The starting design is a 65-residue minibinder that lays its third helix against an SH3 domain-containing protein from Anaerococcus. All structures and binding changes here are computed by a structure prediction model, not measured.

Target sequence: MILSSCQKEDDYQPQEITIHENQKEEKSDDSLQIDGLYEVTDDADIYADMDEETAFDKLEKGSFVKIEGESENGFVRVELDGDSFYIKTKYLKEI

Starting binder: NPVSPKELKEIIRLVVRSLMKENGGYVDVDEAYRITVRILRQNGAYYEEFVIVILIRRMIRRLAN

Predicted complex (target, then binder):
Amino acid sequence: MILSSCQKEDDYQPQEITIHENQKEEKSDDSLQIDGLYEVTDDADIYADMDEETAFDKLEKGSFVKIEGESENGFVRVELDGDSFYIKTKYLKEI
Amino acid sequence: NPVSPKELKEIIRLVVRSLMKENGGYVDVDEAYRITVRILRQNGAYYEEFVIVILIRRMIRRLAN
């Protein structure tokens, strides 16, 4: 029961550091800007939900999309031509 | 699911192409949607409305040159 506790809380006072690292893990905020325009870097599936099994079409490399939400589990909601759907974040680069 | 996303896209291609031929290139999205849903229902299949509409709109753009 023991060793795990020493990472946790206490002293870490580094709690703050740990918290910062947790926030760094959420770099989605740094990597993606809501309403920002991004380019699709390779042909990529698009999905109805944040679920691999919901793929229903593809976007071609070079398509441009607008970010509508934060990245979660490697998915992000985007808009193209008035339609919203999910794409894998790894296929997006800021213009 | 008796109709896969690939098969759904093929159904939508046929529907959109048929409507384009009837109407000189114009496709009413609502009409395409209703026809597609009827076909899906006859085959015991279901897709969310927004998925079907997105696919119809994307197919219209592809086939319109």

The binder's V51, I54 and L55 gather around the target's F56, while its F50 rests on the target's A48. Salt bridges flank this hydrophobic patch: binder K9 and R58 pair with target D57, binder R57 with target D83, and binder R61 with target D81. Every replacement below is in the binder.

## Step 1: Positions 5 and 61

Does binding get worse or better with P5→F and R61→L?

Prediction: Much worse, most likely. P5, in the first helix, only grazes target A55 and F56, while R61 pairs with target D81. Leucine cannot keep that salt bridge, and phenylalanine adds bulk at the rim. The variant cannot be placed reliably on the target, and either change could be responsible.

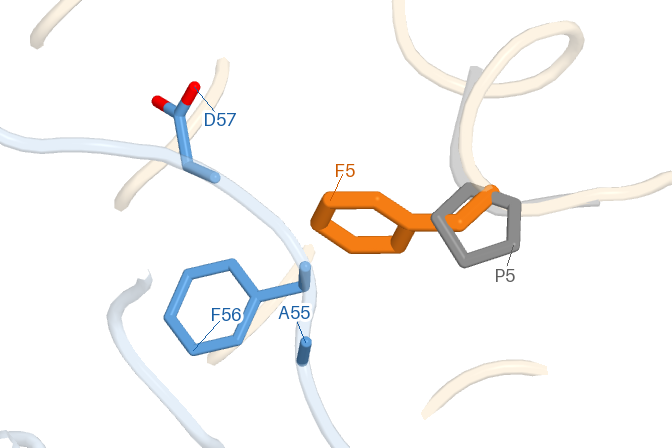
P5→F overlaid on the earlier pose, with the old side chain gray, the new one orange and target A55, F56 and D57 blue. Throughout, dashed lines are the polar contacts of just the one model drawn; some don't hold up in repeat predictions, and the text doesn't count them.

## Step 2: Positions 5, 54, 57 and 58

Might P5→Y, I54→V, R57→M and R58→M make binding poorer?

Prediction: Yes, far poorer binding is expected. Besides forming salt bridges, R57 and R58 hydrogen-bond to the target backbone at D81 and K58, respectively. Methionine is long but lacks their charge and hydrogen-bond donors. Valine also shortens the side chain facing target F56, D83 and F85. No dependable pose emerges to separate these effects from the tyrosine's.

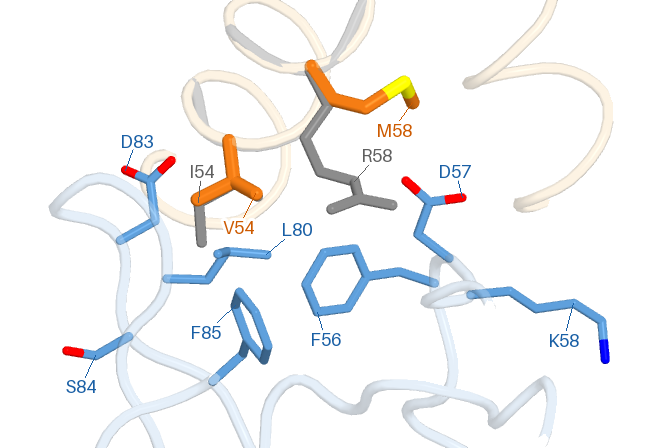
I54→V and R58→M on the earlier pose, near target F56, D57, K58 and F85.

## Step 3: Positions 9, 50, 54 and 61

Do K9→M, F50→W, I54→L and R61→S make the binder stickier?

Prediction: No, it should be much less sticky. The charges that paired with target D57 and D81 at positions 9 and 61 are gone, and the side chains against target A48 and F56 change shape. Lost attraction and poorer fit are both plausible, but the new contacts are uncertain.

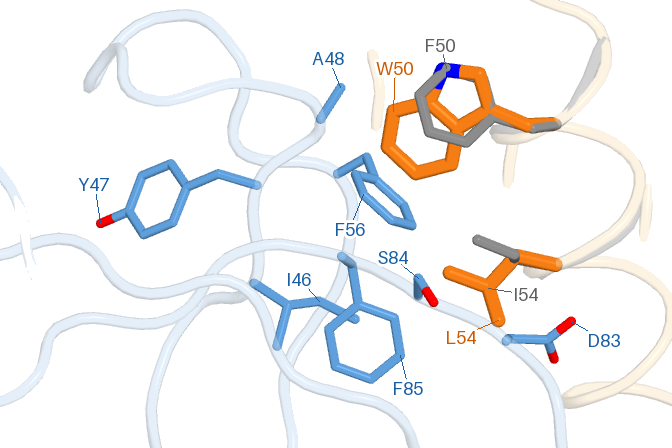
I54→L and F50→W on the earlier pose, near target A48, F56 and F85.

## Step 4: Positions 55 and 57

Is binding worse or better with L55→N and R57→A?

Prediction: Far worse, most likely. L55 lies against target F56 and D57, and polar asparagine is probably a poor partner for the aromatic ring. Alanine offers nothing like the R57 salt bridge to target D83. The model finds no convincing placement.

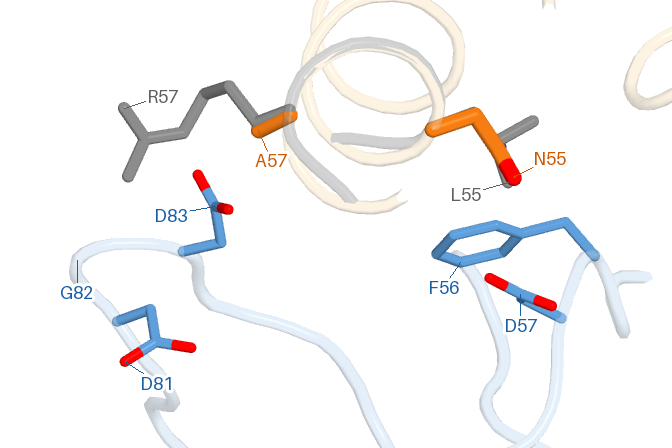
R57→A and L55→N on the earlier pose, near target F56, D57, D81 and D83.

## Step 5: Position 15

Might the V15→I variant bind more poorly?

Prediction: No, it should bind better. Neither residue makes lasting contact with the target from this spot in the first helix, so contacts do not explain the gain. The extra carbon may improve the binder's own packing. This becomes the best design so far.

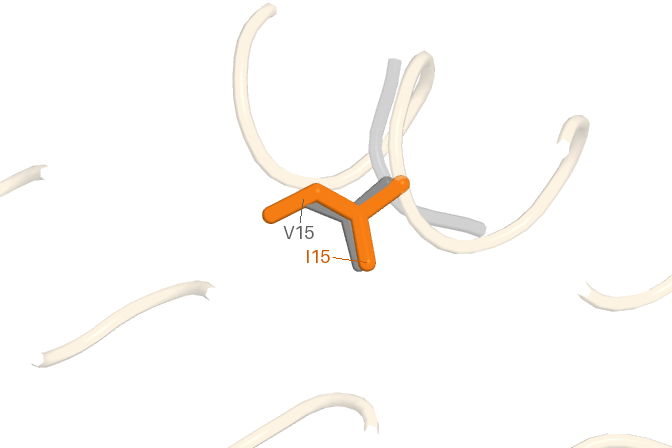
V15→I, with no target residue near enough to show.

## Step 6: Positions 58 and 61

Do R58→F and R61→Y make the binder stickier?

Prediction: No, probably far less sticky. In the best design so far, these arginines pair with target D57, D81 and D83. Aromatic rings supply bulk without positive charge, which likely suits this acidic surface badly. The variant has no reliable pose.

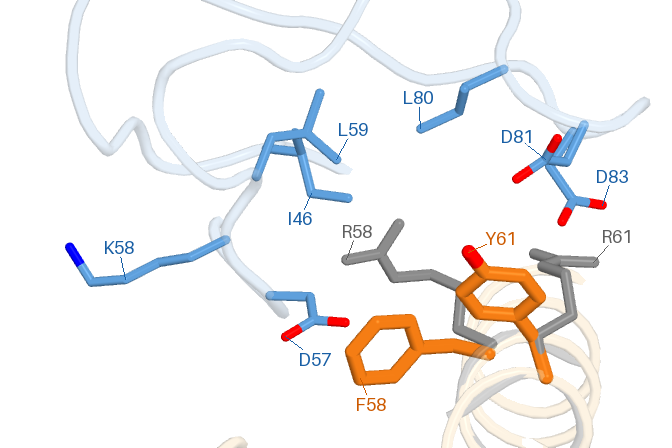
R58→F and R61→Y on the earlier pose, near target D57, D81 and D83.

## Step 7: Positions 48 and 50

Does binding get worse or better with E48→P and F50→K?

Prediction: Most likely neither. Loop position 48 has no stable target contact before or after. Lysine trades the F50 contact with target A48 for a hydrogen bond to the backbone of target S84, and binder R57 gains packing against target D83. The changes may balance out, and the pair is not kept.

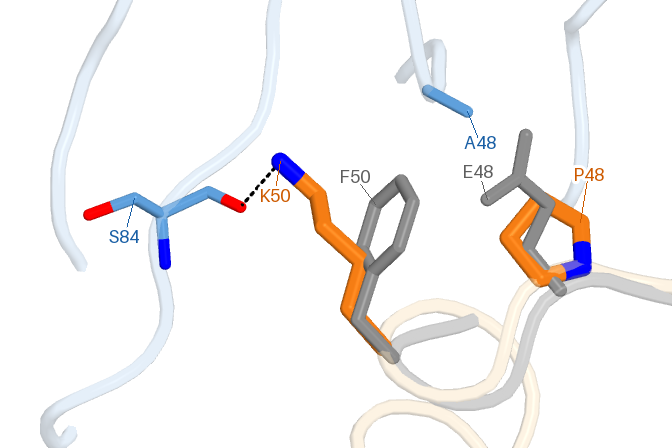
F50→K and E48→P with target A48 and S84.

## Step 8: Positions 57 and 58

Might R57→L and R58→S weaken binding?

Prediction: Yes, much weaker binding is expected. Neither leucine nor serine can reproduce the arginines' salt bridges to target D83 and D57, and the backbone hydrogen bonds probably go too. As in step 2, the model cannot settle on a placement.

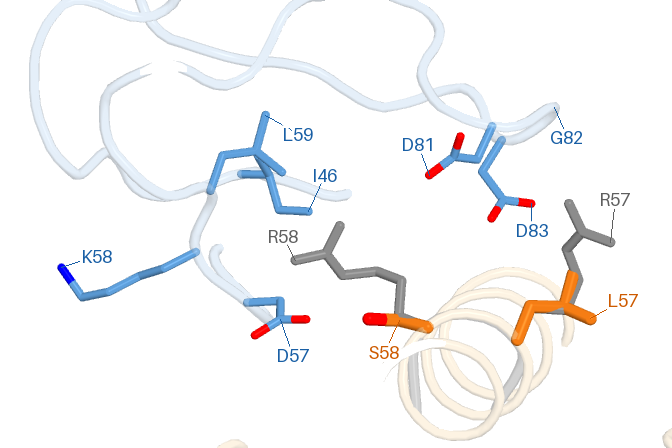
R58→S and R57→L on the earlier pose, near target D57, K58, D81 and D83.

## Step 9: Positions 14 and 30

Do L14→E and D30→E make the binder stickier?

Prediction: Yes, it should be stickier. These positions, in the first and second helices, make no consistent target contact in either form. Glutamate generally suits helices better than aspartate and tolerates water better than leucine, so the benefit may be indirect. Both replacements carry forward.

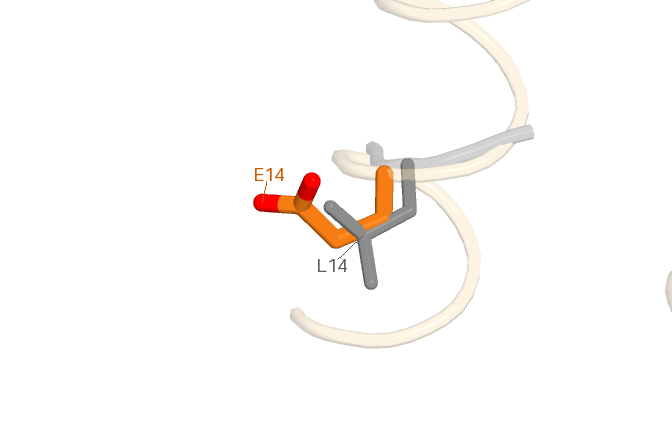
L14→E, with no target residue close enough to draw.

## Step 10: Positions 1, 5, 17 and 50

Is binding worse or better with N1→P, P5→V, R17→I and F50→K?

Prediction: Better, most likely. P5 by now rests against target F56, and valine keeps that contact. K50 preserves the packing against target A48 and adds a hydrogen bond to its backbone, while positions 1 and 17 stay out of the interface. The new bond may help, but F50→K brings no net gain in step 7, so the credit belongs to the group. All four are kept.

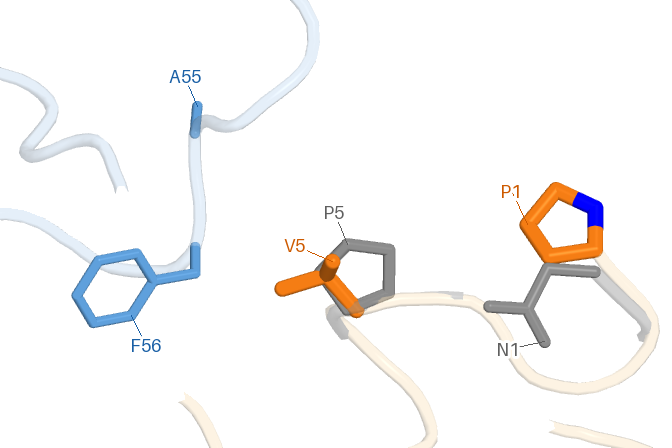
P5→V and N1→P with target A55 and F56, the old binder overlaid on the new pose.

## Step 11: Positions 54, 57, 58 and 61

Might I54→T, R57→Q, R58→S and R61→H make binding poorer?

Prediction: Yes, far poorer binding is expected. Threonine puts a hydroxyl where isoleucine meets target F56 and F85, and the arginines facing the target's aspartates become largely neutral residues. No trustworthy pose results, which suggests that polarity alone cannot stand in for this mix of charge and hydrophobic packing.

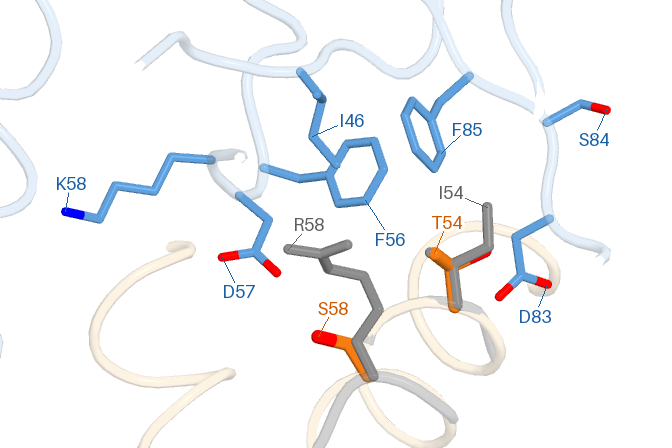
R58→S and I54→T on the earlier pose, near target F56, D57, D83 and F85.

## Step 12: Positions 38, 53, 58 and 62

Do R38→S, V53→I, R58→K and R62→L make the binder stickier?

Prediction: No, it should be much less sticky. Lysine at binder position 58 touches and pairs with target D57, but loses arginine's hydrogen bond to the backbone of target K58. Leucine removes a salt bridge that R62 now makes with target D57. Binder R57 and R61 also lose packing against target D83 and D81. Positions 38 and 53 lie off the interface, making the missing backbone bond one reasonable suspect.

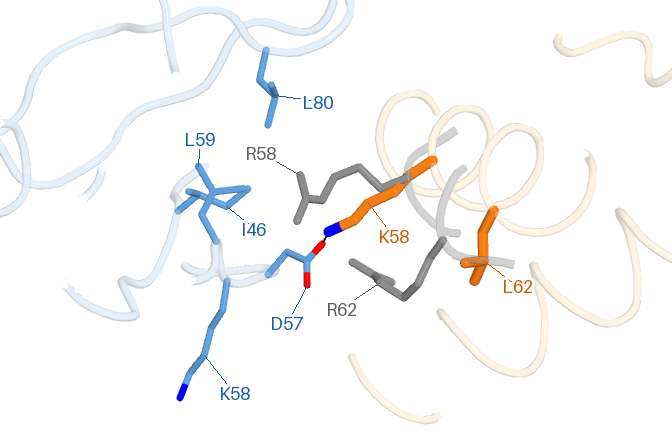
R58→K and R62→L with target D57, K58 and L59.

## Step 13: Positions 9, 54, 57 and 62

Does binding get worse or better with K9→E, I54→V, R57→H and R62→K?

Prediction: Much worse, most likely. K9 and R62 both pair with target D57, so glutamate at position 9 could turn attraction into repulsion. Histidine probably gives up the bridge to target D83, and valine trims the hydrophobic center. Without a credible pose, these remain inferences.

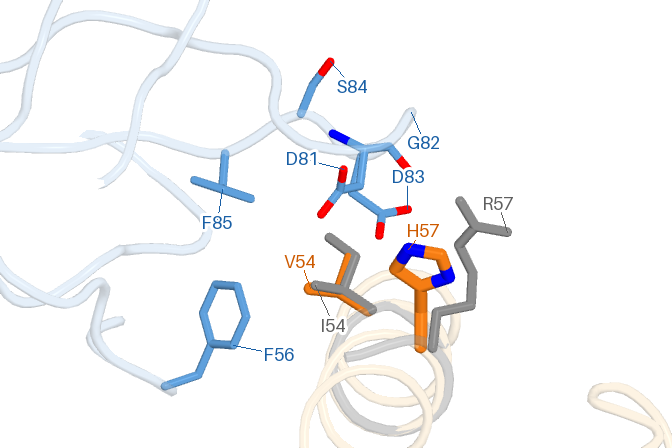
I54→V and R57→H on the earlier pose, near target F56, D81, D83 and F85.

## Step 14: Positions 10, 13, 50 and 57

Might E10→Y, R13→F, K50→F and R57→Y weaken binding?

Prediction: Yes, a large loss is expected. E10 and R13 have no regular target partner, and earlier designs accommodate F50 against target A48. That points toward the loss of R57 and its bonds to target D81 and D83, although the replacement is not isolated and the variant's placement is unresolved.

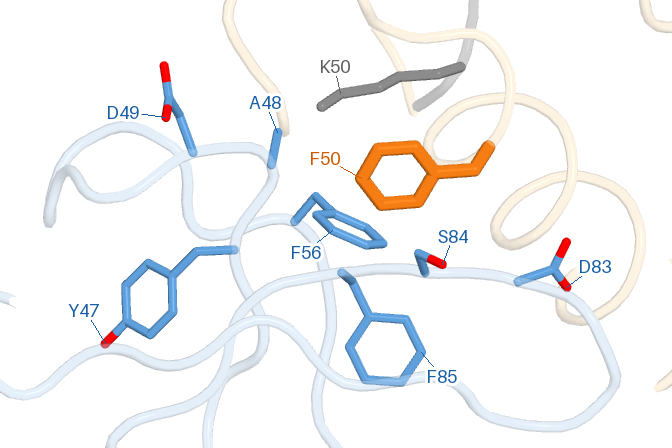
K50→F with target Y47, A48, D49 and S84.

## Step 15: Positions 48 and 62

Do E48→M and R62→L make the binder stickier?

Prediction: No, probably about equally sticky. E48 now sits near the similarly charged target D49, whereas neutral methionine just brushes target A48. Leucine gives up the R62 bridge to target D57. Either that bridge matters little or reduced repulsion offsets its loss. Neither replacement is kept.

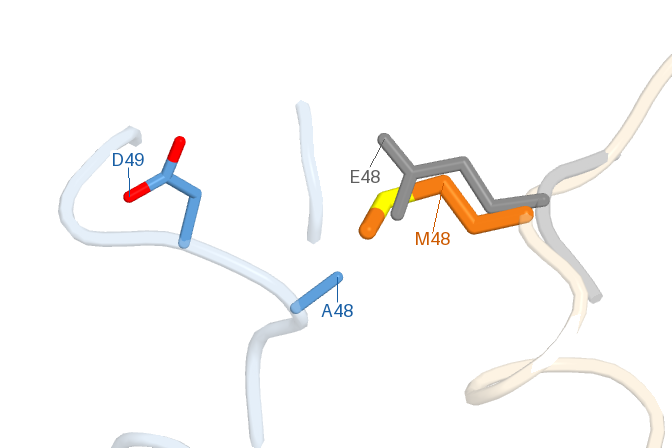
E48→M with target A48 and D49.

## Step 16: Positions 51 and 58

Is binding worse or better with V51→Q and R58→M?

Prediction: Far worse, most likely. Glutamine brings a polar amide to where valine meets target F56, and methionine cannot make the R58 bonds to target D57 and K58. Either could explain why the model finds no clear binding arrangement.

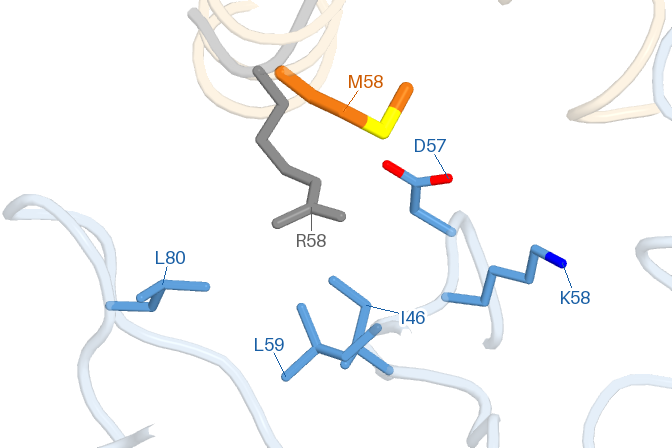
R58→M on the earlier pose, near target D57, K58 and L59.

## Step 17: Positions 54 and 58

Might I54→Y with R58→K bind more poorly?

Prediction: Yes, much poorer binding is expected. Tyrosine keeps isoleucine's partners, reaches target I46 and D57, and hydrogen-bonds to the latter. However, binder L55 loses its hold on target F56 and D57, and binder R57 its packing against target D83, perhaps because the larger ring props the helix away. As in step 12, lysine keeps the salt bridge but not the backbone bond.

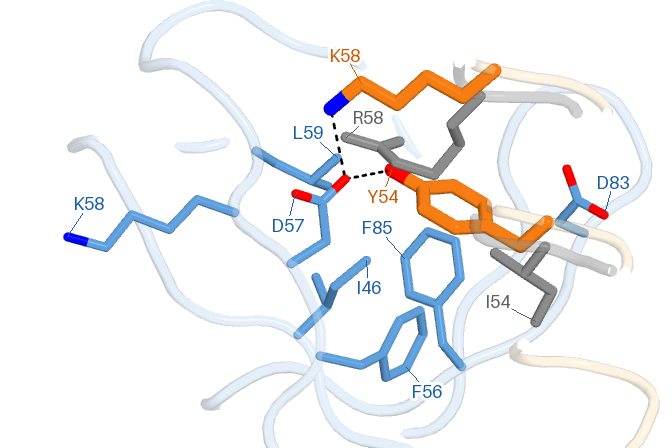
I54→Y and R58→K with target I46, F56, D57 and K58.

## What the target wants

The best design overall comes from step 10 and is predicted to bind far better than the start. It carries N1→P, P5→V, L14→E, V15→I, R17→I, D30→E and F50→K.

Final binder: PPVSVKELKEIIREIVISLMKENGGYVDVEEAYRITVRILRQNGAYYEEKVIVILIRRMIRRLAN

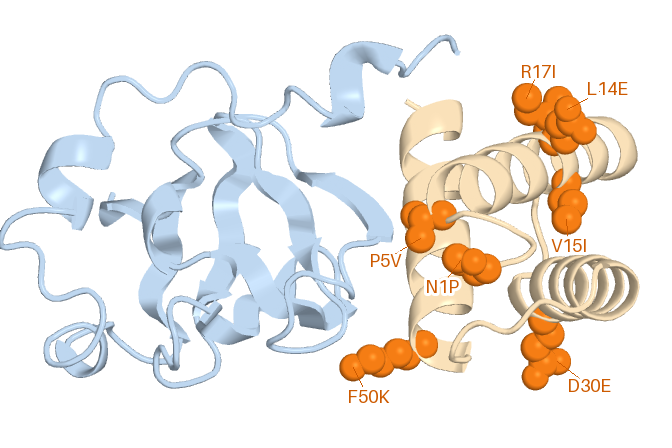
The final complex, with the target pale blue, the binder pale orange and the side chains that differ from the start as orange spheres.

The predictions favor aliphatic side chains around target F56: binder V51, I54 and L55, with V5 at the rim. Beside them, they favor binder R57, R58 and R61 facing the target's D57, D81 and D83, supported by binder K9. At position 58, arginine's ability to reach the target backbone may matter as well as its charge.

The binder's edges look more forgiving. Position 50 accepts phenylalanine or lysine, and E48 and R62 can be replaced together at little predicted cost. Most retained replacements lie outside the interface, so the supporting helices deserve attention too.

What to avoid, on these predictions, is removing the central arginines, placing negative charge beside the target's aspartates, or putting polar or oversized residues in the hydrophobic patch. Each large predicted loss involves multiple replacements, so the case for preserving this whole face is stronger than the case for any single residue.